# Tuning a helical minibinder against ribosomal protein uS9

The target is small ribosomal subunit protein uS9 from Pseudomonadota: MSSKTENKSEQNNANLEADAPKLDKAGRAYATGRRKNSICRLWLKRGKGEFTINGKPLREYVKRQVLEIDALKPFVLTNTMGGFDVMCTVVGGGLSGQAGAIRHALSRALCNFDPANRTVLKREGLLTRDSRAVERKKMGKKKARKSFQFSKR

The starting design is a 66-residue minibinder: SEEEERLGAVERMIAYIQDILRQQGFDPGNPTPEQRFMLHMLRILHAQRAQIRRQVRRDARAAAAQ

This is the structural model for those sequences.
Amino acid sequence: MSSKTENKSEQNNANLEADAPKLDKAGRAYATGRRKNSICRLWLKRGKGEFTINGKPLREYVKRQVLEIDALKPFVLTNTMGGFDVMCTVVGGGLSGQAGAIRHALSRALCNFDPANRTVLKREGLLTRDSRAVERKKMGKKKARKSFQFSKR
Amino acid sequence: SEEEERLGAVERMIAYIQDILRQQGFDPGNPTPEQRFMLHMLRILHAQRAQIRRQVRRDARAAAAQ
Repeated sequence: MSSKTENKSEQNNANLEADAPKLDKAGRAYATGRRKNSICRLWLKRGKGEFTINGKPLREYVKRQVLEIDALKPFVLTNTMGGFDVMCTVVGGGLSGQAGAIRHALSRALCNFDPANRTVLKREGLLTRDSRAVERKKMGKKKARKSFQFSKR
Repeated sequence: SEEEERLGAVERMIAYIQDILRQQGFDPGNPTPEQRFMLHMLRILHAQRAQIRRQVRRDARAAAAQ
């Protein structure tokens, strides 16, 4: 029986293949993010901390301070506050869903910029379509549509 | 320097969150869910401020050794 050791080797190779930066010619990382009916397209580059959404500063666009802080969570978790400029566009849904889409897109863009970011962002649940950390908190679950991220798996 | 700019950004975010909590008059013994989130972010940001401050001091020592 020689199967288990070989399978670990294959998993390690797959992880290595995911660990390369993905940047365009201008040094920007691109990603999309989604939350409910909201879709975000986001470009990330080294910079001084500018963050614009649909042509407006982040603070001005989301209007609520909690949503602003929530959108910046990937920068806080990766210890990169103030080191990047972000430009993104977002469509669909309400501001809460849009802030979540931005957070998701930013998390994925940070991984595309530097794969070392994947470990902390994956551990915190910011790279998955499901919000397992939030779901663990809520538990009593109904239909997937209503509260999937507010329900447990 | 880049590290000093990052330190400034972290310090501004700390002050911003603290100001929000002050304006809300939050009760530390019974924070709302949104306040618990902000307190969690403060803990992370304070640790990062300490890390960046150590890096800035190391860089200053290296420059002075020239």

The site centers on a helical stretch of the target and the loop after it. There, the target's hydrophobic Ile69, Val76 and Met81 lie among polar and charged neighbors, including Gln65, Asp70, Lys73 and Asn79. The binder lays two helices across this surface. All structures here are computer models, and all outcomes are predictions drawn from them rather than measurements.

1. Which direction does predicted binding move with I52R? Sharply upward. On the binder's second helix, Ile52 only grazes target Asn79, whereas arginine hydrogen-bonds to both its side chain and its backbone. Binder Ala9 also settles against target Met81. A long hydrogen-bond donor seems to suit this polar loop better than a hydrocarbon does. This candidate becomes the running best.

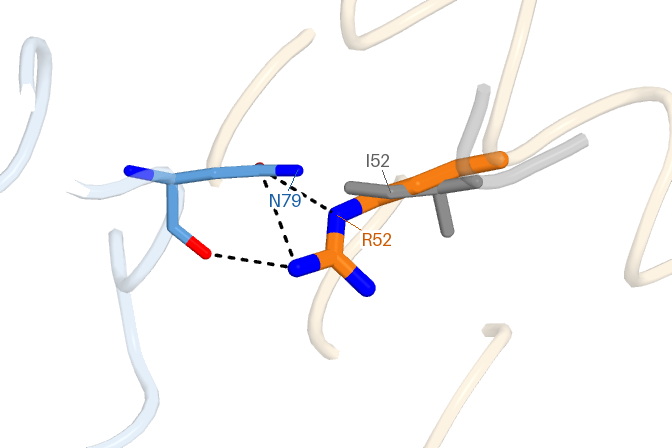
I52R beside target Asn79, with the old side chain in gray, the new one in orange and the target in blue. These views use one predicted model apiece and draw its polar contacts as dashes; the discussion ignores those that don't recur across predictions.

2. Does Q51Y make a better, worse or equivalent binder? A worse one, by prediction. Glutamine and tyrosine at this second-helix position both merely brush target Asn79, so the contacts do not explain the decline. Gln51 stays.

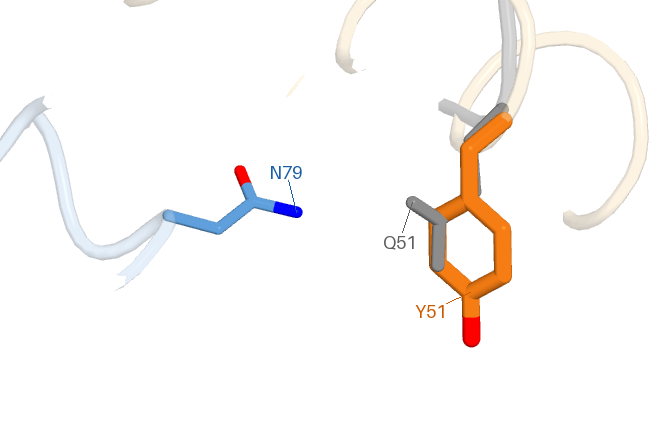
Q51Y near target Asn79.

3. True or false: Y16L would outperform the running best? True, it is predicted to bind better. On the first helix, Tyr16 rests against target Gln65 and Glu68 and hydrogen-bonds to the latter. Leucine gives up that bond but keeps the packing and adds target Ile69. Binder Met13 gains target Ile69, Leu72 and Val76, although binder Glu34 and Phe37 lose some packing. The smaller side chain may let the helix sit more snugly on the hydrophobic patch. Y16L is carried forward.

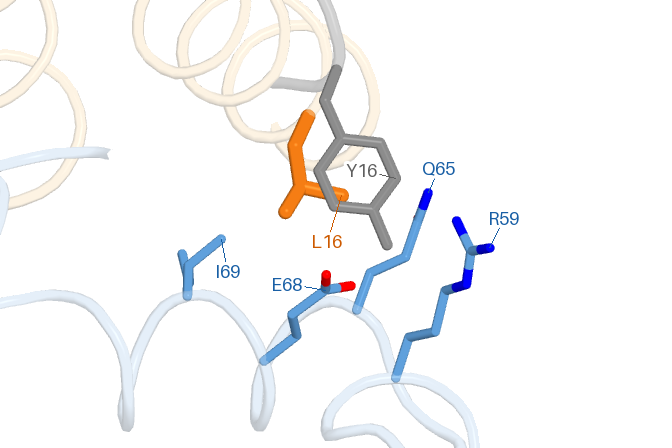
Y16L among target Arg59, Gln65, Glu68 and Ile69.

4. Is predicted binding lower or higher after Q23T+Q51Y? Neither; it is essentially the same. The first helix's Gln23 loses its hydrogen bond to target Gln65, and neither new side chain holds a steady contact. Binder Asp19 bonds to that glutamine instead, and the bonds around target Asn79 rearrange. Gains may offset losses, and the pair is set aside.

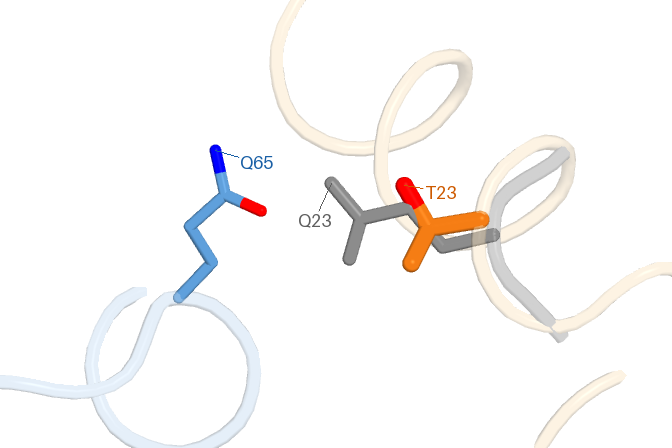
Q23T near target Gln65.

5. Which way does modeled binding go with Q48T? Downward. On the second helix, Gln48 hydrogen-bonds to the backbone of target Val76. Threonine bonds to target Asn79 instead, while binder Arg52 loses its bond to that side chain. Threonine is probably too short to reach the original partner, and Gln48 remains.

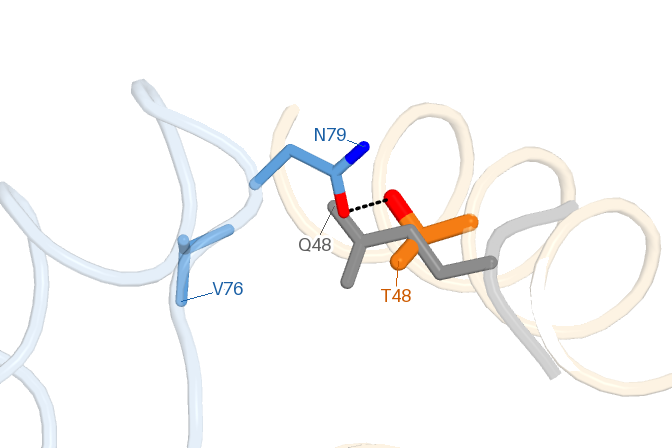
Q48T with target Val76 and Asn79.

6. Is the L16F candidate better, worse or equivalent? It is a worse binder in the model. Phenylalanine touches target Gln65, Glu68 and Ile69, just as leucine does, but contacts shift elsewhere, with binder Ile20 leaving target Val66 and binder His40 no longer packing against target Glu124. Since tyrosine also trails leucine, an aromatic ring may be too bulky here. Leu16 is retained.

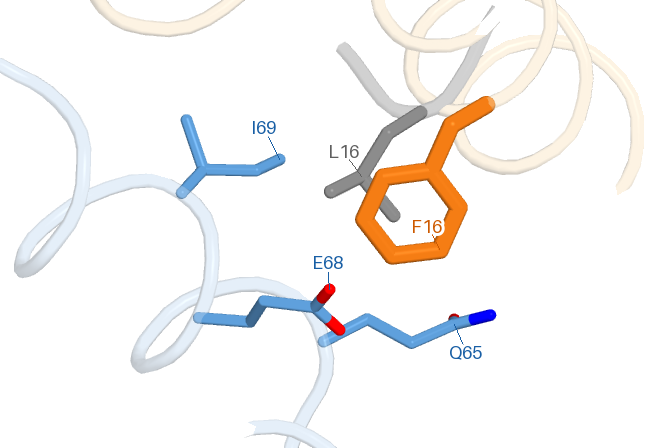
L16F with target Gln65, Glu68 and Ile69.

7. True or false: V10R+F37Y would beat the running best? False, it is predicted to fall far short. On the first helix, position 10 trades a glancing contact with target Met81 for one with Asn79. On the second, Tyr37 keeps phenylalanine's contact with target Lys73 and adds a hydrogen bond to Asp70. Binder Arg52, however, loses its bonds to target Asn79. That loss plausibly matters, though neither change can be blamed alone, and both are dropped.

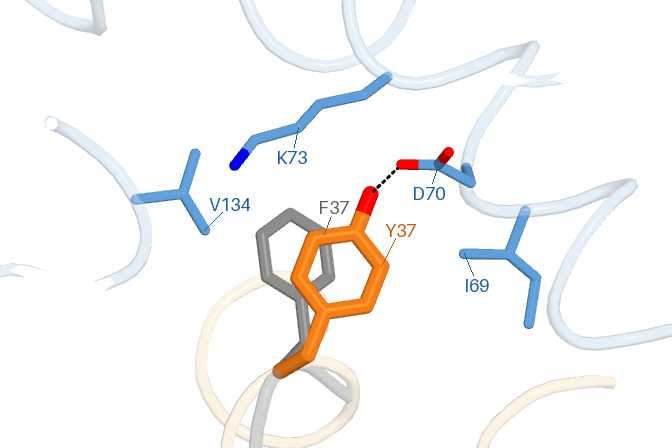
F37Y with target Ile69, Asp70, Lys73 and Val134, the old binder overlaid on the new pose.

8. Is computed binding lower or higher after Q23N? It stays about level. The shorter asparagine only skims target Gln65, where glutamine makes a hydrogen bond. That bond apparently contributes little, perhaps because water can replace it. The running best stands.

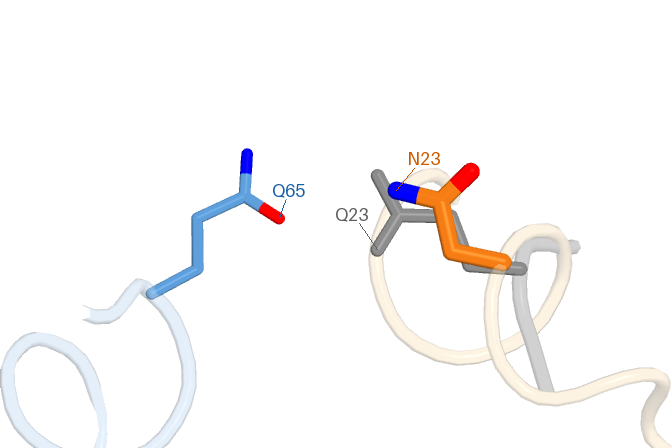
Q23N beside target Gln65.

9. Where does predicted binding move with A50K? Nowhere; it stays roughly flat. Neither alanine nor lysine at this second-helix position keeps in touch with the target, which is probably why the added charge is tolerated. The change is not kept.

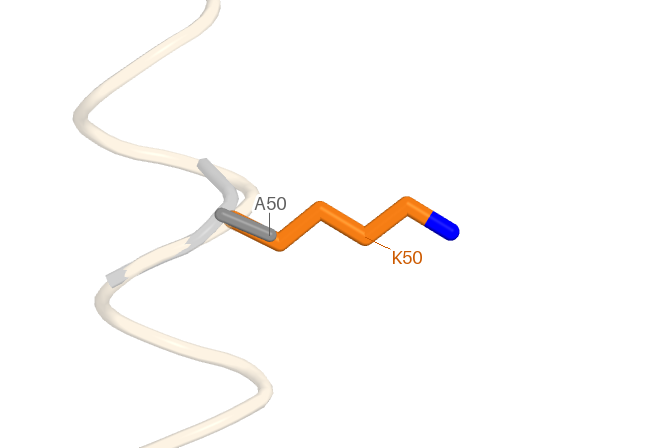
A50K, with no target residue near enough to draw.

10. How does M13V+I44W rate: better, worse or equivalent? Its predicted binding is worse. From the first helix, Met13 spans target Ile69, Leu72, Val76 and Met81, while valine reaches only Met81. On the second, Trp44 presses against target Leu77 and Val120, where isoleucine lightly touches Val76 and Leu77. Losing methionine's reach is a likely cost, but the tryptophan's effect cannot be separated from it. Neither is adopted.

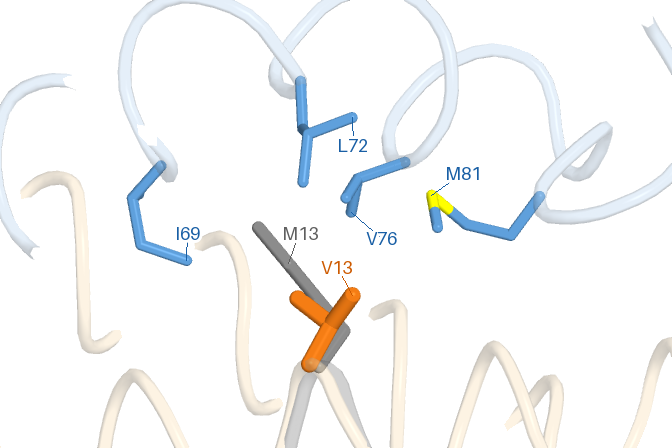
M13V with target Ile69, Leu72, Val76 and Met81.

11. True or false: E34V would improve on the running best? False, it is expected to bind far worse. The second helix's Glu34 only grazes target Val66, and valine has no lasting contact. Elsewhere, binder Gln23 loses its bond to target Gln65, and binder His40 its packing against target Glu124. Glu34 pairs with target Arg64 in the starting model, so charge may matter, but the immediate contacts do not explain so large a drop. Glu34 stays.

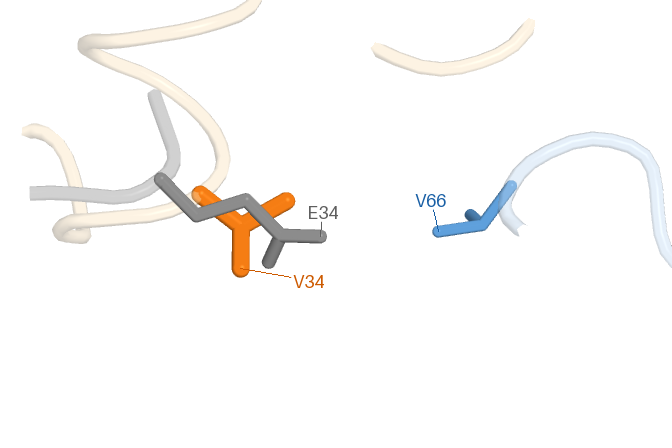
E34V near target Val66.

12. Does Q23I leave modeled binding lower or higher? Neither, to any real degree. Isoleucine cannot make glutamine's hydrogen bond to target Gln65, and binder Met38 slips off target Ile69. Position 23 again looks permissive, and the running best is unchanged.

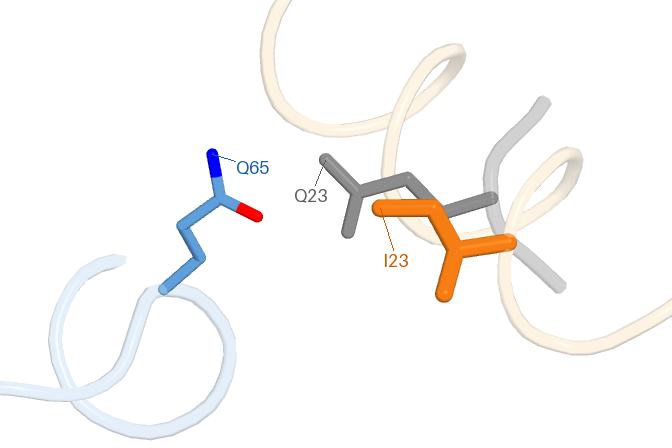
Q23I next to target Gln65.

13. Which direction does computed binding take with H40D? Steeply downward. On the second helix, His40 lies against target Glu124 and hydrogen-bonds to it, while aspartate holds no steady contact. The change removes a donor and brings a negative charge toward a glutamate, so repulsion probably compounds the loss. His40 is kept.

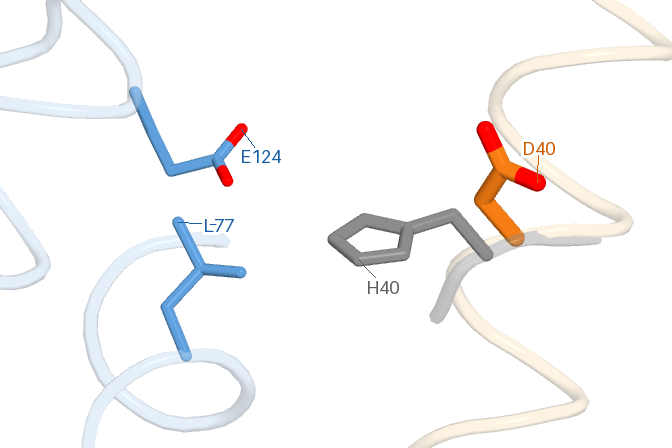
H40D with target Leu77 and Glu124.

14. Is R6S better, worse or equivalent? Worse, according to the prediction. The first helix's Arg6 lies along target Gly82 and Gly83, despite the like charge of target Arg46 nearby. Serine just brushes target Met81. Covering the glycine loop seems to be worth more than relieving the repulsion, and Arg6 remains.

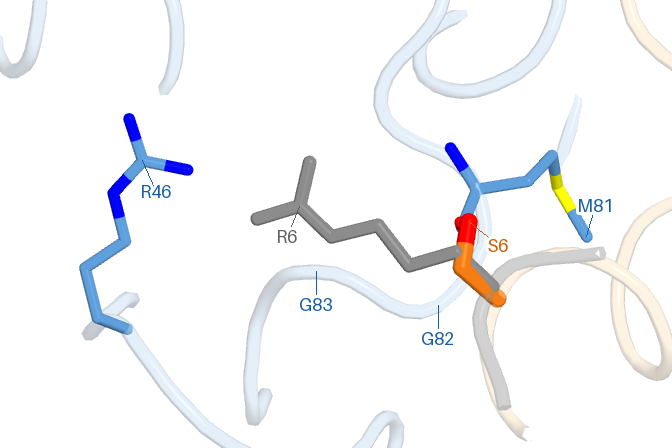
R6S with target Arg46, Met81, Gly82 and Gly83.

15. True or false: L16P+I44L would outperform the running best? False, the two are predicted to roughly tie. Binder Pro16 keeps target Gln65 but loses Glu68 and Ile69, while binder Leu44 firms up a faint contact with target Leu77. Proline usually strains a helix, so the tie is surprising. Leu44 may compensate, but it is not tested alone. Neither change is carried forward.

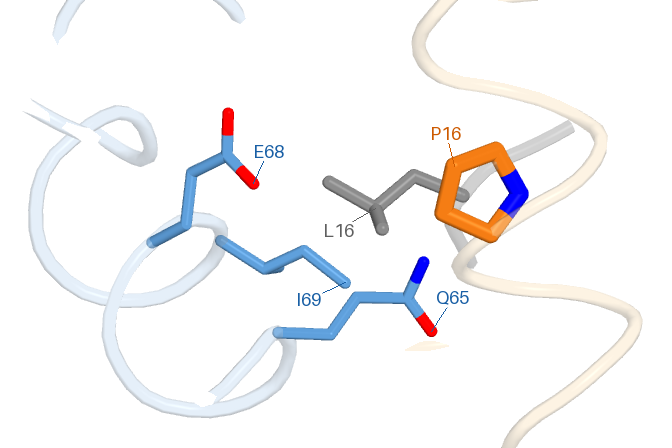
L16P with target Gln65, Glu68 and Ile69.

16. Is expected binding lower or higher after L45R+Q48H? Far lower. In the running best, the second helix meets target Val76 through Leu45's packing and Gln48's bond to the backbone. The variant cannot be placed reliably, so its contacts are unknown. Burying a charge against valine could be costly, though either change may contribute. Both are discarded.

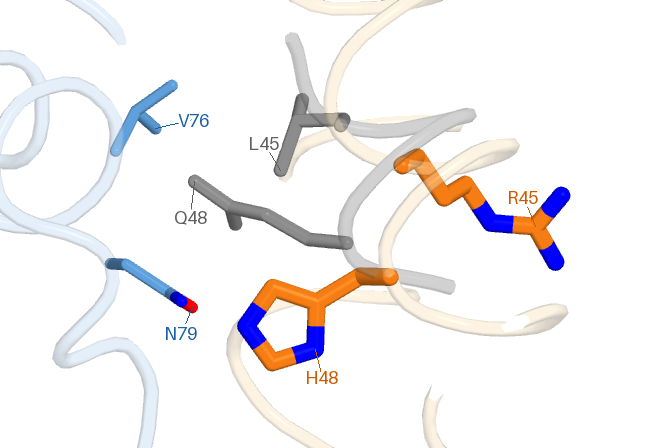
L45R+Q48H overlaid on the earlier design's pose, with target Val76 and Asn79.

17. Which way does predicted binding move with L45F? A long way down. Phenylalanine replaces the leucine resting on target Val76, and again the model finds no trustworthy arrangement. Both side chains are hydrophobic, which suggests that size and shape matter here. Leu45 stays.

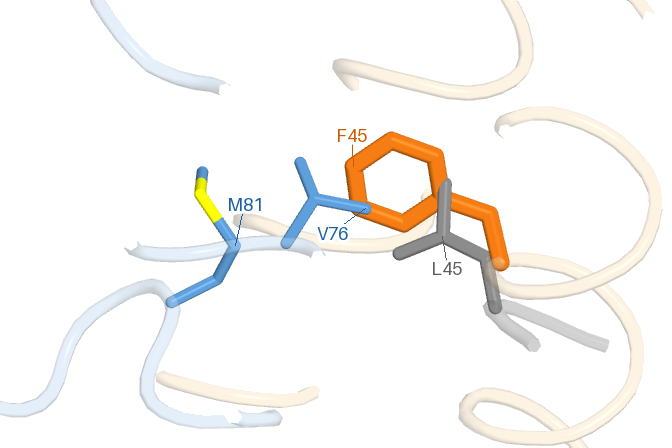
L45F near target Val76 and Met81.

18. Does I20T+F37D give a better, worse or equivalent binder? A better one, as modeled. On the first helix, Thr20 keeps isoleucine's contacts with target Gln65 and Ile69, lets go of Val66 and adds a hydrogen bond to Gln65. Binder Asp37 still lies against target Lys73 and now forms a salt bridge with it, despite target Asp70 nearby. Binder Arg6 also gains bonds to the backbone of target Asn79 and Met81, and binder Asp19 bonds to target Gln65. Better polar pairing is a plausible reason, though neither change earns the credit alone. This candidate becomes the running best.

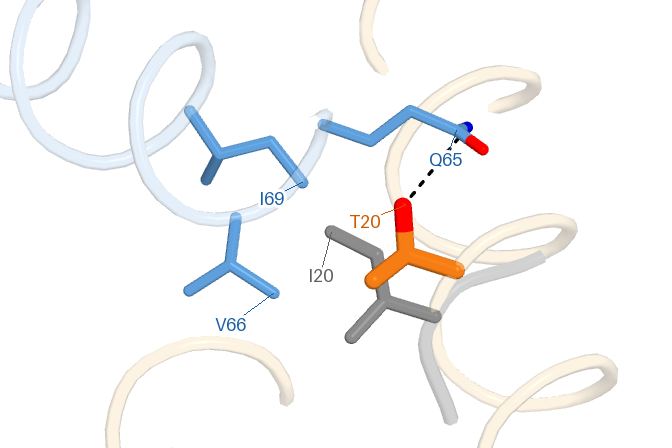
I20T with target Gln65, Val66 and Ile69.

19. True or false: Q23Y would surpass the running best? False, their predicted binding is about equal. Tyrosine gives up the hydrogen bond to target Gln65 and finds no stable partner, further evidence that this bond is dispensable. Gln23 remains.

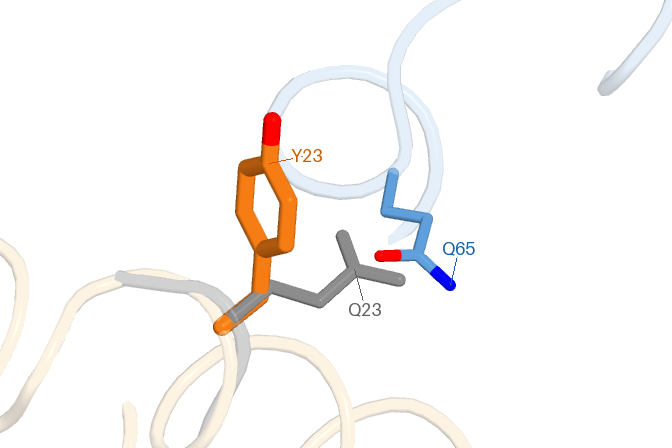
Q23Y near target Gln65.

The best design overall is candidate 18, which carries Y16L+I20T+F37D+I52R and is predicted to bind far better than the start: SEEEERLGAVERMIALIQDTLRQQGFDPGNPTPEQRDMLHMLRILHAQRAQRRRQVRRDARAAAAQ

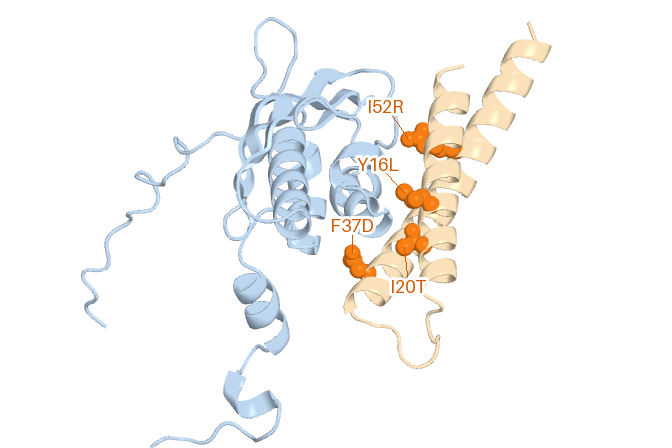
The final complex, with the target in pale blue, the binder in pale orange and side chains that differ from the start as orange spheres.

The predictions favor a binder that covers the target's Ile69, Leu72, Val76 and Met81 with nonaromatic hydrophobic side chains. That means a long, flexible Met13 and leucines at 16 and 45, supported in the model by the untested Ile17, Met38 and Met41.

Around that core, they favor polar side chains that reach specific partners: binder Arg52 to target Asn79, binder Gln48 to the backbone of target Val76, binder His40 to target Glu124, and binder Arg6 along the target's glycine loop. The binder's Thr20 and Asp37 are favored as a pair, facing target Gln65 and Lys73, and its Glu34 is worth keeping even though the reason is unclear. Binder positions 23 and 50 look tolerant.

The same predictions argue against aromatic rings at binder positions 16 and 45, tyrosine alone at 51, short side chains at 6 and 48, and a negative charge at 40. A new hydrogen bond is best judged together with the contacts it displaces.